Variants of a minibinder against a YdhG-like protein

The target is a YdhG-like domain-containing protein from Alphaproteobacteria, or possibly one domain of it. The binder is a helical miniprotein of 93 residues.

Target sequence: MAVAEKLSAVDAYLDGLEHRRKAEIETLRRLILAAVPDLVETIKWNAPSFGPGEDDRITMRLHPGDRLQLILHRGAKAGADDFFRFEDPDRLLSWAAPDRGVVTFRDEQDLAAKSAALGEVLRRWVACTTR

Starting binder sequence: MTLEEGKRRLAEVGLSFEKYEAIVRDLRGSEYYQFAAARAKAINDPDELLEHLQTFTFFDFAWAADAHGLTDSDAVNEAILVFVRLVVYERFN

Here is the predicted structure of the unmutated complex.
Amino acid sequence: MAVAEKLSAVDAYLDGLEHRRKAEIETLRRLILAAVPDLVETIKWNAPSFGPGEDDRITMRLHPGDRLQLILHRGAKAGADDFFRFEDPDRLLSWAAPDRGVVTFRDEQDLAAKSAALGEVLRRWVACTTR
Amino acid sequence: MTLEEGKRRLAEVGLSFEKYEAIVRDLRGSEYYQFAAARAKAINDPDELLEHLQTFTFFDFAWAADAHGLTDSDAVNEAILVFVRLVVYERFN
């Protein structure tokens, strides 16, 4: 089946992006989509953002400088949920709240080291926060 | 960063101090910001505090900014940098 090839908002954003770690950002995008193939991707707050359809759950933070982080969250309108629990045995997340976490990638080596555990964490995050 | 330097940087991206203050007021009412701020009380190193606030308040700052019509990404990024640097300055000076 031939699908019309059209540059997505994320494709266009990355095509024009000037960022020292652009190759790592592209790798991270591929890891996210491979882990949860049905995610819809868009641009929010000058960064790629991903969610199951109505609102996002995973948002990149790329600025200022050479920052590379993922914010795992429950969307723009969700209030904090003190009863939310999420197991993070590899300690990938730094927690702002029980239901809001941040993964920081210090450099290319750190991204590579975290890649194996990241896919499982992202899959579980989306599953836990959409049901 | 001093308050006067912060005001100049906000003006450079076209953001009035009045609108900035409204955004910060809304941010301070956010539960997520309040969690980050509570944890910040235990941080005694200025560089650690700066990174903590940048990491854990960006998302809610961006949401508050959007609610006030500030959608220019460069202006939002600059405004949060001003905010976190002013917080660090006030605490350690």
């Amino acid at each position: 089946m031939a699908v019309a090839e059209k540059l997505s908002a994320v494709d266009a954003y990355l095509d024009g992006l000037e960022h020292r770690r652009k190759a790592e950002i592209e790798t991270l995008r591929r890891l996210i989509l491979a882990a949860v193939p049905d995610l819809v991707e868009t641009i929010k707050w000058n960064a790629p953002s991903f969610g199951p359809g109505e609102d996002d759950r995973i948002t990149m933070r790329l600025h200022p400088g050479d920052r590379l982080q993922l914010i795992l969250h429950r969307g723009a309108k969700a209030g904090a949920d003190d009863f939310f629990r999420f197991e993070d045995p590899d300690r990938l997340l730094s927690w702002a709240a029980p239901d809001r976490g941040v993964v920081t990638f210090r450099d290319e080596q750190d991204l590579a080291a975290k890649s194996a555990a990241l896919g499982e964490v992202l899959r579980r995050w989306v599953a836990c926060t959409t049901r | 960063m001093t308050l006067e330097e912060g005001k100049r940087r906000l003006a450079e991206v076209g953001l009035s101090f009045e609108k900035y203050e409204a955004i910060v007021r809304d941010l301070r009412g956010s539960e997520y910001y309040q969690f980050a701020a509570a944890r910040a009380k235990a941080i005694n190193d200025p560089d650690e505090l700066l990174e903590h606030l940048q990491t854990f308040t960006f998302f809610d700052f961006a949401w508050a900014a959007d609610a006030h019509g500030l959608t220019d990404s460069d202006a939002v990024n600059e405004a949060i940098l001003v905010f976190v640097r002013l917080v660090v300055y006030e605490r350690f000076n």

The site on the target spans several strands, carrying R61, Q69, I71, S94 to A97, R100 and V102, and nearby loops, carrying W45, N46, H73 and A80. The binder meets it with its third, fourth and fifth helices. All structures and effects described here come from computation, not from experiment.

Each variant is made from the template, meaning the best design so far, and is compared with it. The starting binder is the first template.

1. What does S to D at position 73 do? S73, on the binder's fifth helix, rests against target N46. The variant scores about level with the template and is not kept. D73 touches target W45 and N46 and hydrogen bonds to their backbone, a gain that may be offset by the cost of drawing a charged group out of water.

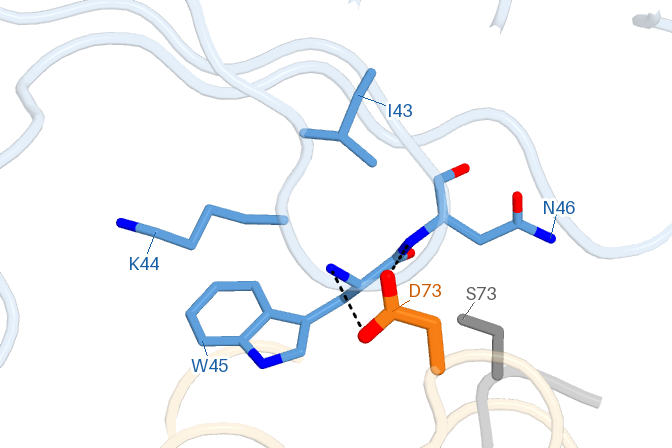
S to D at binder position 73 beside target I43, K44, W45 and N46, with the old side chain gray, the new one orange and target residues blue. Dashes in these pictures mark polar contacts in a single prediction; only those that persist from model to model count as bonds in the text.

2. How does R to W at position 39 fare? R39, on the binder's third helix, hydrogen bonds to the backbone of target W95. The mutation is predicted to be harmful, so arginine stays. The variant cannot be placed reliably on the target, leaving its contacts unknown. A rigid indole may be unable to reach the backbone as the long, flexible arginine does.

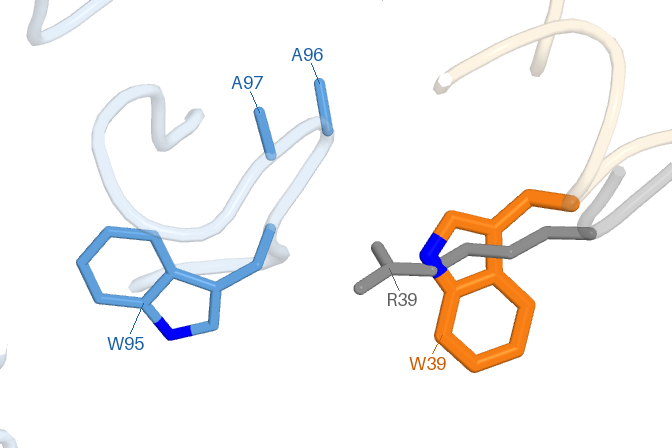
R to W at binder position 39, with target W95, A96 and A97.

3. What follows from F to L at position 59? F59, on the binder's fourth helix, sits among target W45, T59, I71, H73 and R100. The variant scores far above the template and replaces it. L59 keeps all these neighbors except T59, and binder R39 gains a hydrogen bond to the backbone of target A96. Leucine probably fills this hollow with less crowding than the ring, letting the binder settle better.

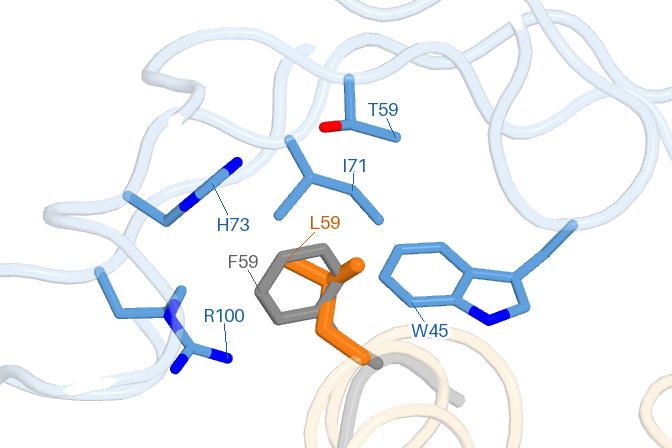
F to L at binder position 59, with target W45, T59, I71, H73 and R100.

4. What if L to M at position 59 comes with D to H at position 74? Binder L59 contacts target W45, I71, H73 and R100, while D74, on the fifth helix, only grazes target N46. The pair is computed to be highly unfavorable and is dropped. M59 reaches target T59, as phenylalanine does, and loses R100, while H74 has no lasting contact. The longer methionine may fit the hollow poorly, but the histidine could share the blame.

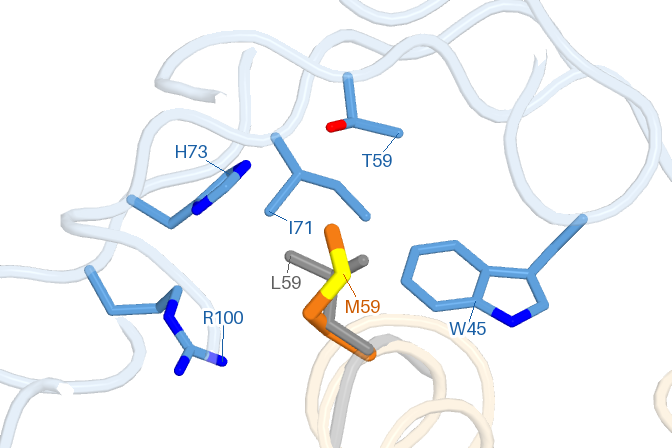
L to M at binder position 59, with target W45, T59, I71, H73 and R100.

5. What about R to Y at position 39 with L to S at position 59? Binder R39 hydrogen bonds to the backbone of target W95 and A96, and L59 fills the hollow by target W45 and I71. This variant is expected to be a much weaker binder, and the template stands. No dependable model of the complex emerges. Serine is probably too small and polar for the hollow, and tyrosine may miss the backbone bonds, but their effects cannot be separated.

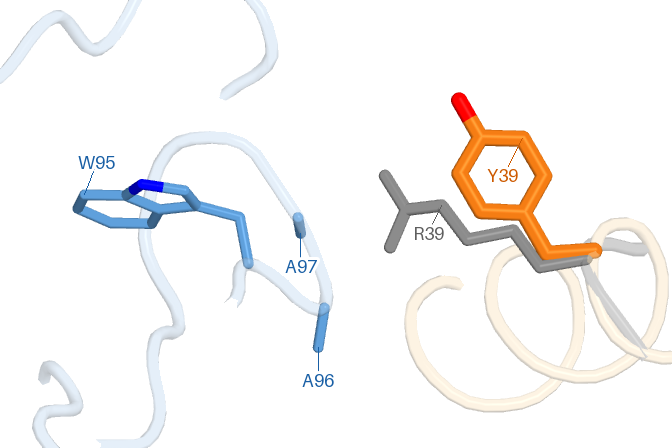
R to Y at binder position 39, laid onto the template's pose, with target W95, A96 and A97.

6. How do D to E at position 66 and S to D at position 73 work together? D66, on the binder's fourth helix, has no consistent target partner, while S73 now touches target W45 and N46 and bonds to the N46 backbone. The pair is predicted to be advantageous, and both mutations enter the template. E66 brushes target W45, D73 bonds to the backbone of both W45 and N46, and binder N77 gains a bond to the W45 backbone. A firmer hold on this loop is a plausible cause. Since D73 alone makes little difference in the starting binder, the gain may depend on E66 or on having L59 in place.

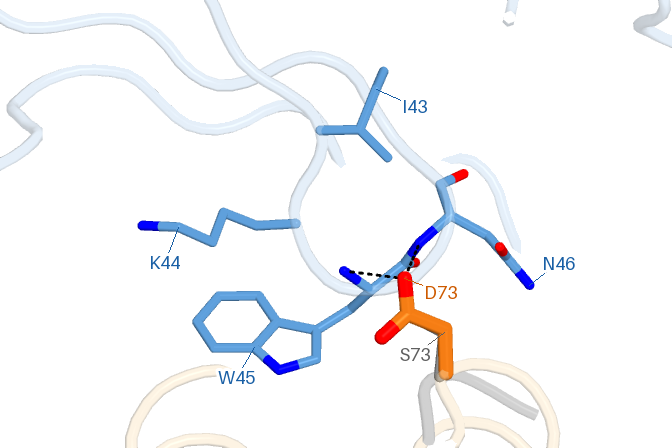
S to D at binder position 73, with target I43, K44, W45 and N46.

7. What comes of F to V at position 35 with L to V at position 59? F35, on the binder's third helix, lies against target A80 and A97, and L59 meets target W45, I71, H73 and R100. The variant scores below the template and is set aside. V35 only skims target A96, and V59 keeps just W45 and I71. Target W45 also gains a hydrogen bond from binder E66 but loses touch with binder V76. Valine seems too short at one position or both.

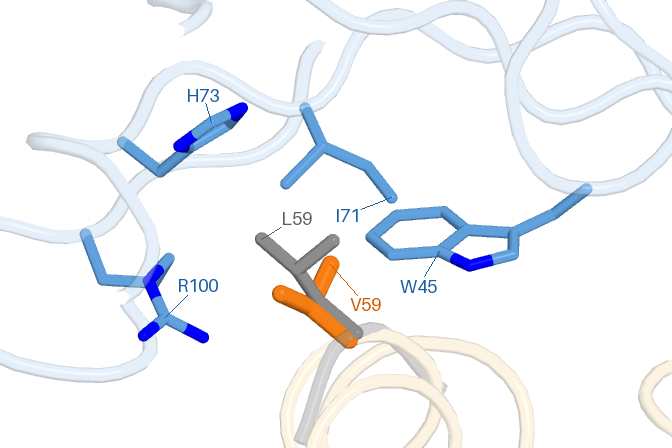
L to V at binder position 59, with target W45, I71, H73 and R100.

8. What is the effect of E to A at position 31? E31, on the binder's third helix, touches target A80 and hydrogen bonds to its backbone. The mutation is predicted to be harmless but brings no gain, so E31 stays. Alanine loses the bond and scarcely reaches A80, which suggests that this contact contributes little.

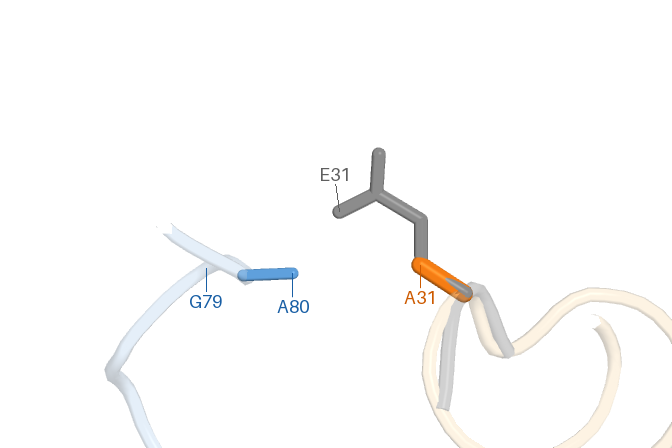
E to A at binder position 31, with target G79 and A80.

9. How does F to Y at position 35 compare? Binder F35 leans on target A80 and A97. The variant scores about the same as the template, which is retained. Y35 lies against target A97 and P98, and its hydroxyl hydrogen bonds to target D82. That bond may do no more than replace bonds to water and the lost A80 contact.

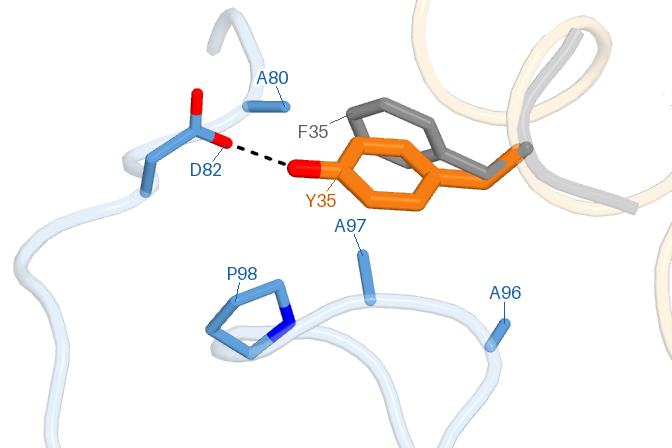
F to Y at binder position 35, with target A80, D82, A96, A97 and P98.

10. What happens with D to W at position 60? D60, on the binder's fourth helix, forms a salt bridge with target R100. The mutation is predicted to be severely damaging and is not kept. W60 lies against R100 but cannot balance its charge. Binder Y32 gives up its hydrogen bond to target D99 for one to the G79 backbone, and binder R39 loses its bond to target A96. Both the missing charge and the added bulk probably matter.

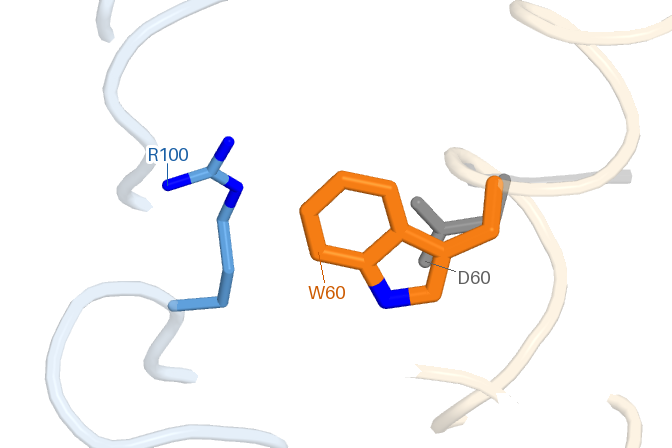
D to W at binder position 60, with target R100.

11. What does F to L at position 56 do? F56, on the binder's fourth helix, covers target S94, W95, A96 and V102. The variant scores far below the template, so F56 remains. L56 touches only A96. Binder E51 and T55 form new bonds to target R61, but the Q54 backbone loses its bond there, T55 lets go of target Q69, and L59 leaves target R100. The broad ring appears to seat this helix on the strands in a way leucine cannot.

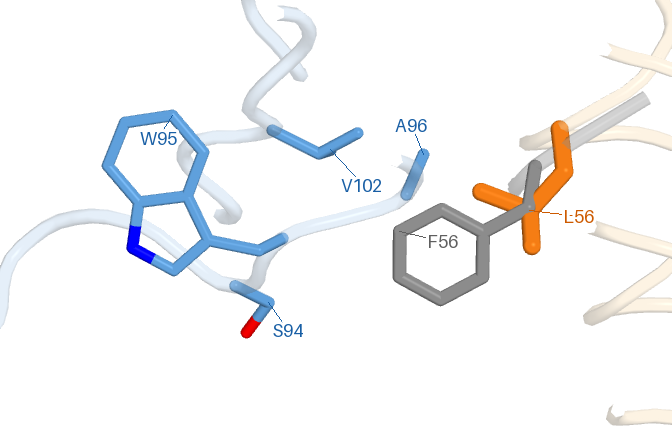
F to L at binder position 56, with target S94, W95, A96 and V102.

12. How does F to R at position 35 fare? Binder F35 makes nonpolar contact with target A80 and A97. The mutation is computed to be favorable and joins the template. R35 still lies along A97 and forms a salt bridge with target D82. Its carbon chain seems to stand in for the ring, while its charged tip may suit D82 better than the neutral hydroxyl of tyrosine.

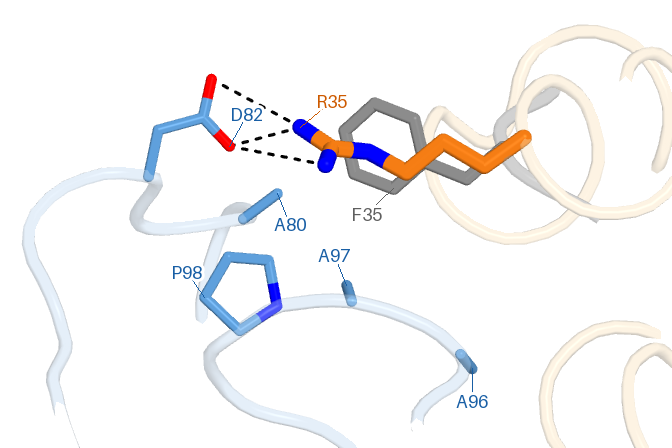
F to R at binder position 35, with target A80, D82, A96, A97 and P98.

13. What does F to L at position 56 do with R35 in place? Binder F56 still spans target S94, W95, A96 and V102. The variant is expected to be a weaker binder and is not adopted. L56 again reaches only A96, this time with no wider rearrangement, which suggests that the ring's own contacts matter.

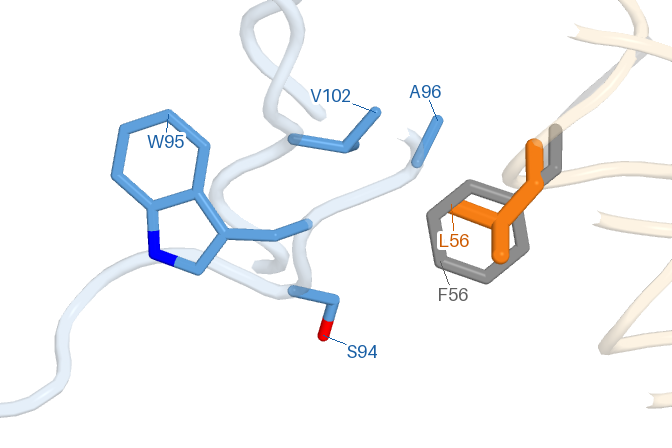
F to L at binder position 56, with target S94, W95, A96 and V102.

14. What about E to K at position 31? In this template, binder E31 simply rests on target A80. The charge reversal is predicted to be tolerated, without benefit, and the template is unchanged. K31 touches A80 as well. Taken with the alanine variant, this implies that neither charge nor length counts for much here.

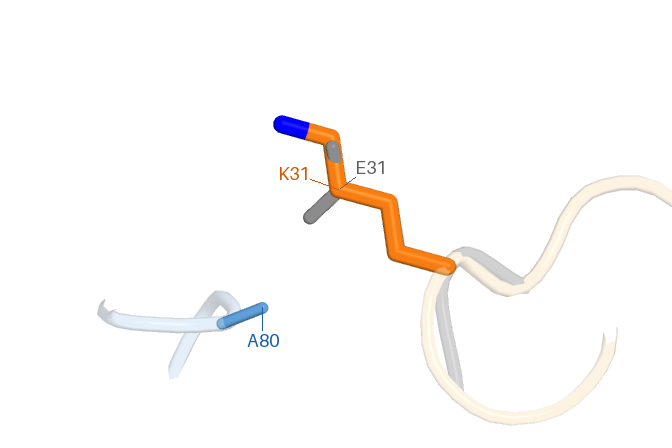
E to K at binder position 31, with target A80.

15. What is the effect of W to Y at position 63? W63, on the binder's fourth helix, lies against target W45, H73, G75 and A76. The mutation is computed to be roughly neutral, and tryptophan stays. Y63 meets the same residues, so a smaller aromatic side chain seems sufficient to cover these loops.

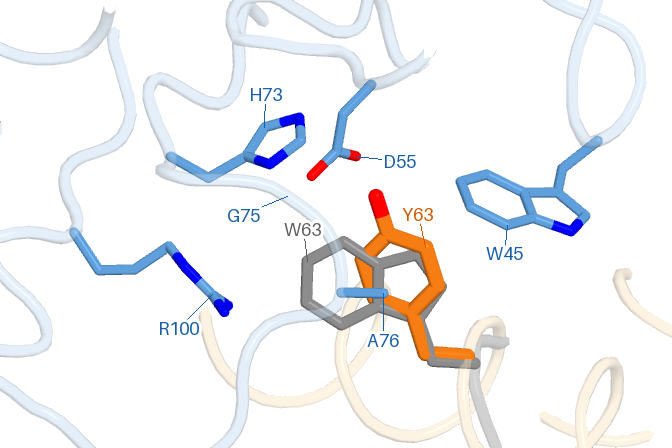
W to Y at binder position 63, with target W45, H73, G75, A76 and their neighbors.

16. What if T to V at position 55 accompanies D to N at position 73? T55, on the binder's fourth helix, hydrogen bonds to target Q69 and touches V102, while binder D73 bonds to the backbone of target W45 and N46. Together they are predicted to be very harmful, and neither is kept. V55 retains V102 but has no hydroxyl for Q69, and N73 loses the bond to N46. Among other shifts, target R61 loses the backbone of binder Q54 and pairs with binder E51. The lost hydrogen bonds are a likely cause, though neither mutation is tested alone.

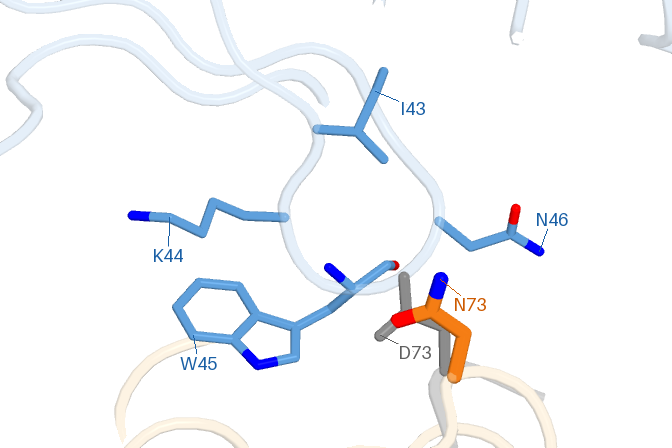
D to N at binder position 73, with target I43, K44, W45 and N46.

17. What comes of L to Q at position 59 with D to T at position 73? Binder L59 contacts target W45, I71, H73 and R100, and binder D73 holds the backbone of target W45 and N46. The variant scores far below the template and is dropped. Q59 touches only I71, T73 touches N46 without bonding to it, and binder D74 also loses a hydrogen bond to N46. A polar amide in the hollow, a looser hold on the loop, or both could explain the result.

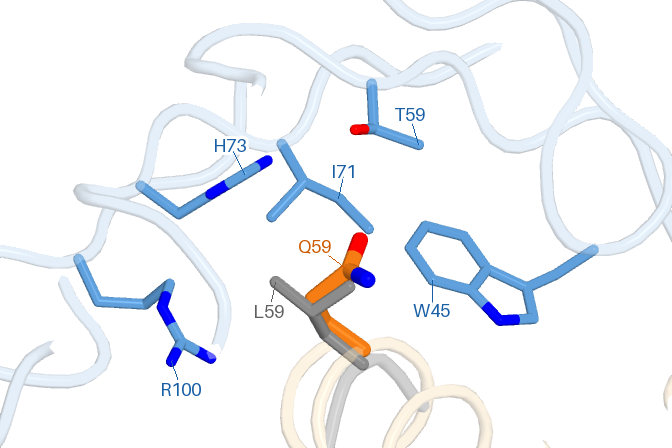
L to Q at binder position 59, with target W45, T59, I71, H73 and R100.

The best design overall is variant 12, which carries F to R at position 35, F to L at position 59, D to E at position 66 and S to D at position 73. It scores far above the starting binder, and its interface is predicted with confidence.

Final binder sequence: MTLEEGKRRLAEVGLSFEKYEAIVRDLRGSEYYQRAAARAKAINDPDELLEHLQTFTFLDFAWAAEAHGLTDDDAVNEAILVFVRLVVYERFN

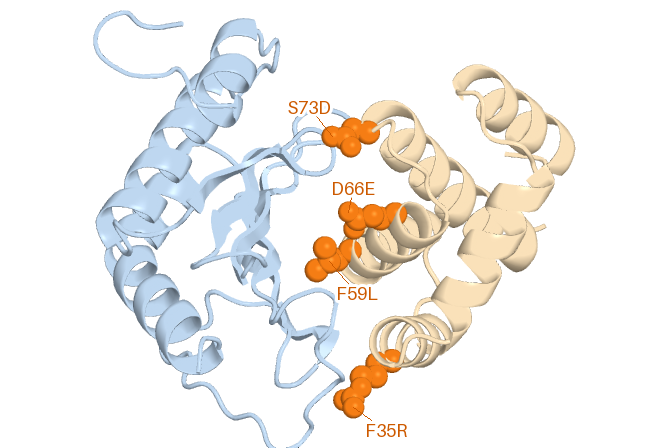
The whole final complex, with the target pale blue, the binder pale orange and the side chains that differ from the start as orange spheres.

What does this target want from a binder? The predictions favor an interface centered on the binder's fourth helix, with phenylalanine at 56 across the target strands, leucine at 59 between target W45 and I71, and aspartate at 60 facing target R100. Either tryptophan or tyrosine serves at binder position 63.

Around that center, they favor arginine at 35 to pair with target D82 and arginine at 39 to reach the backbone of target W95 and A96. Threonine at 55, bonding to target Q69, and aspartate at 73, holding the backbone of target W45 and N46, also look preferable, as does glutamate at 66, though support for all three comes only from paired mutations. Binder position 31 accepts glutamate, alanine or lysine.

The predictions argue against leucine at 56, phenylalanine at 59, and tryptophan at 39 or 60. Methionine, valine, serine and glutamine at 59 also call for caution, since each appears, alongside another mutation, in a variant that scores below its template.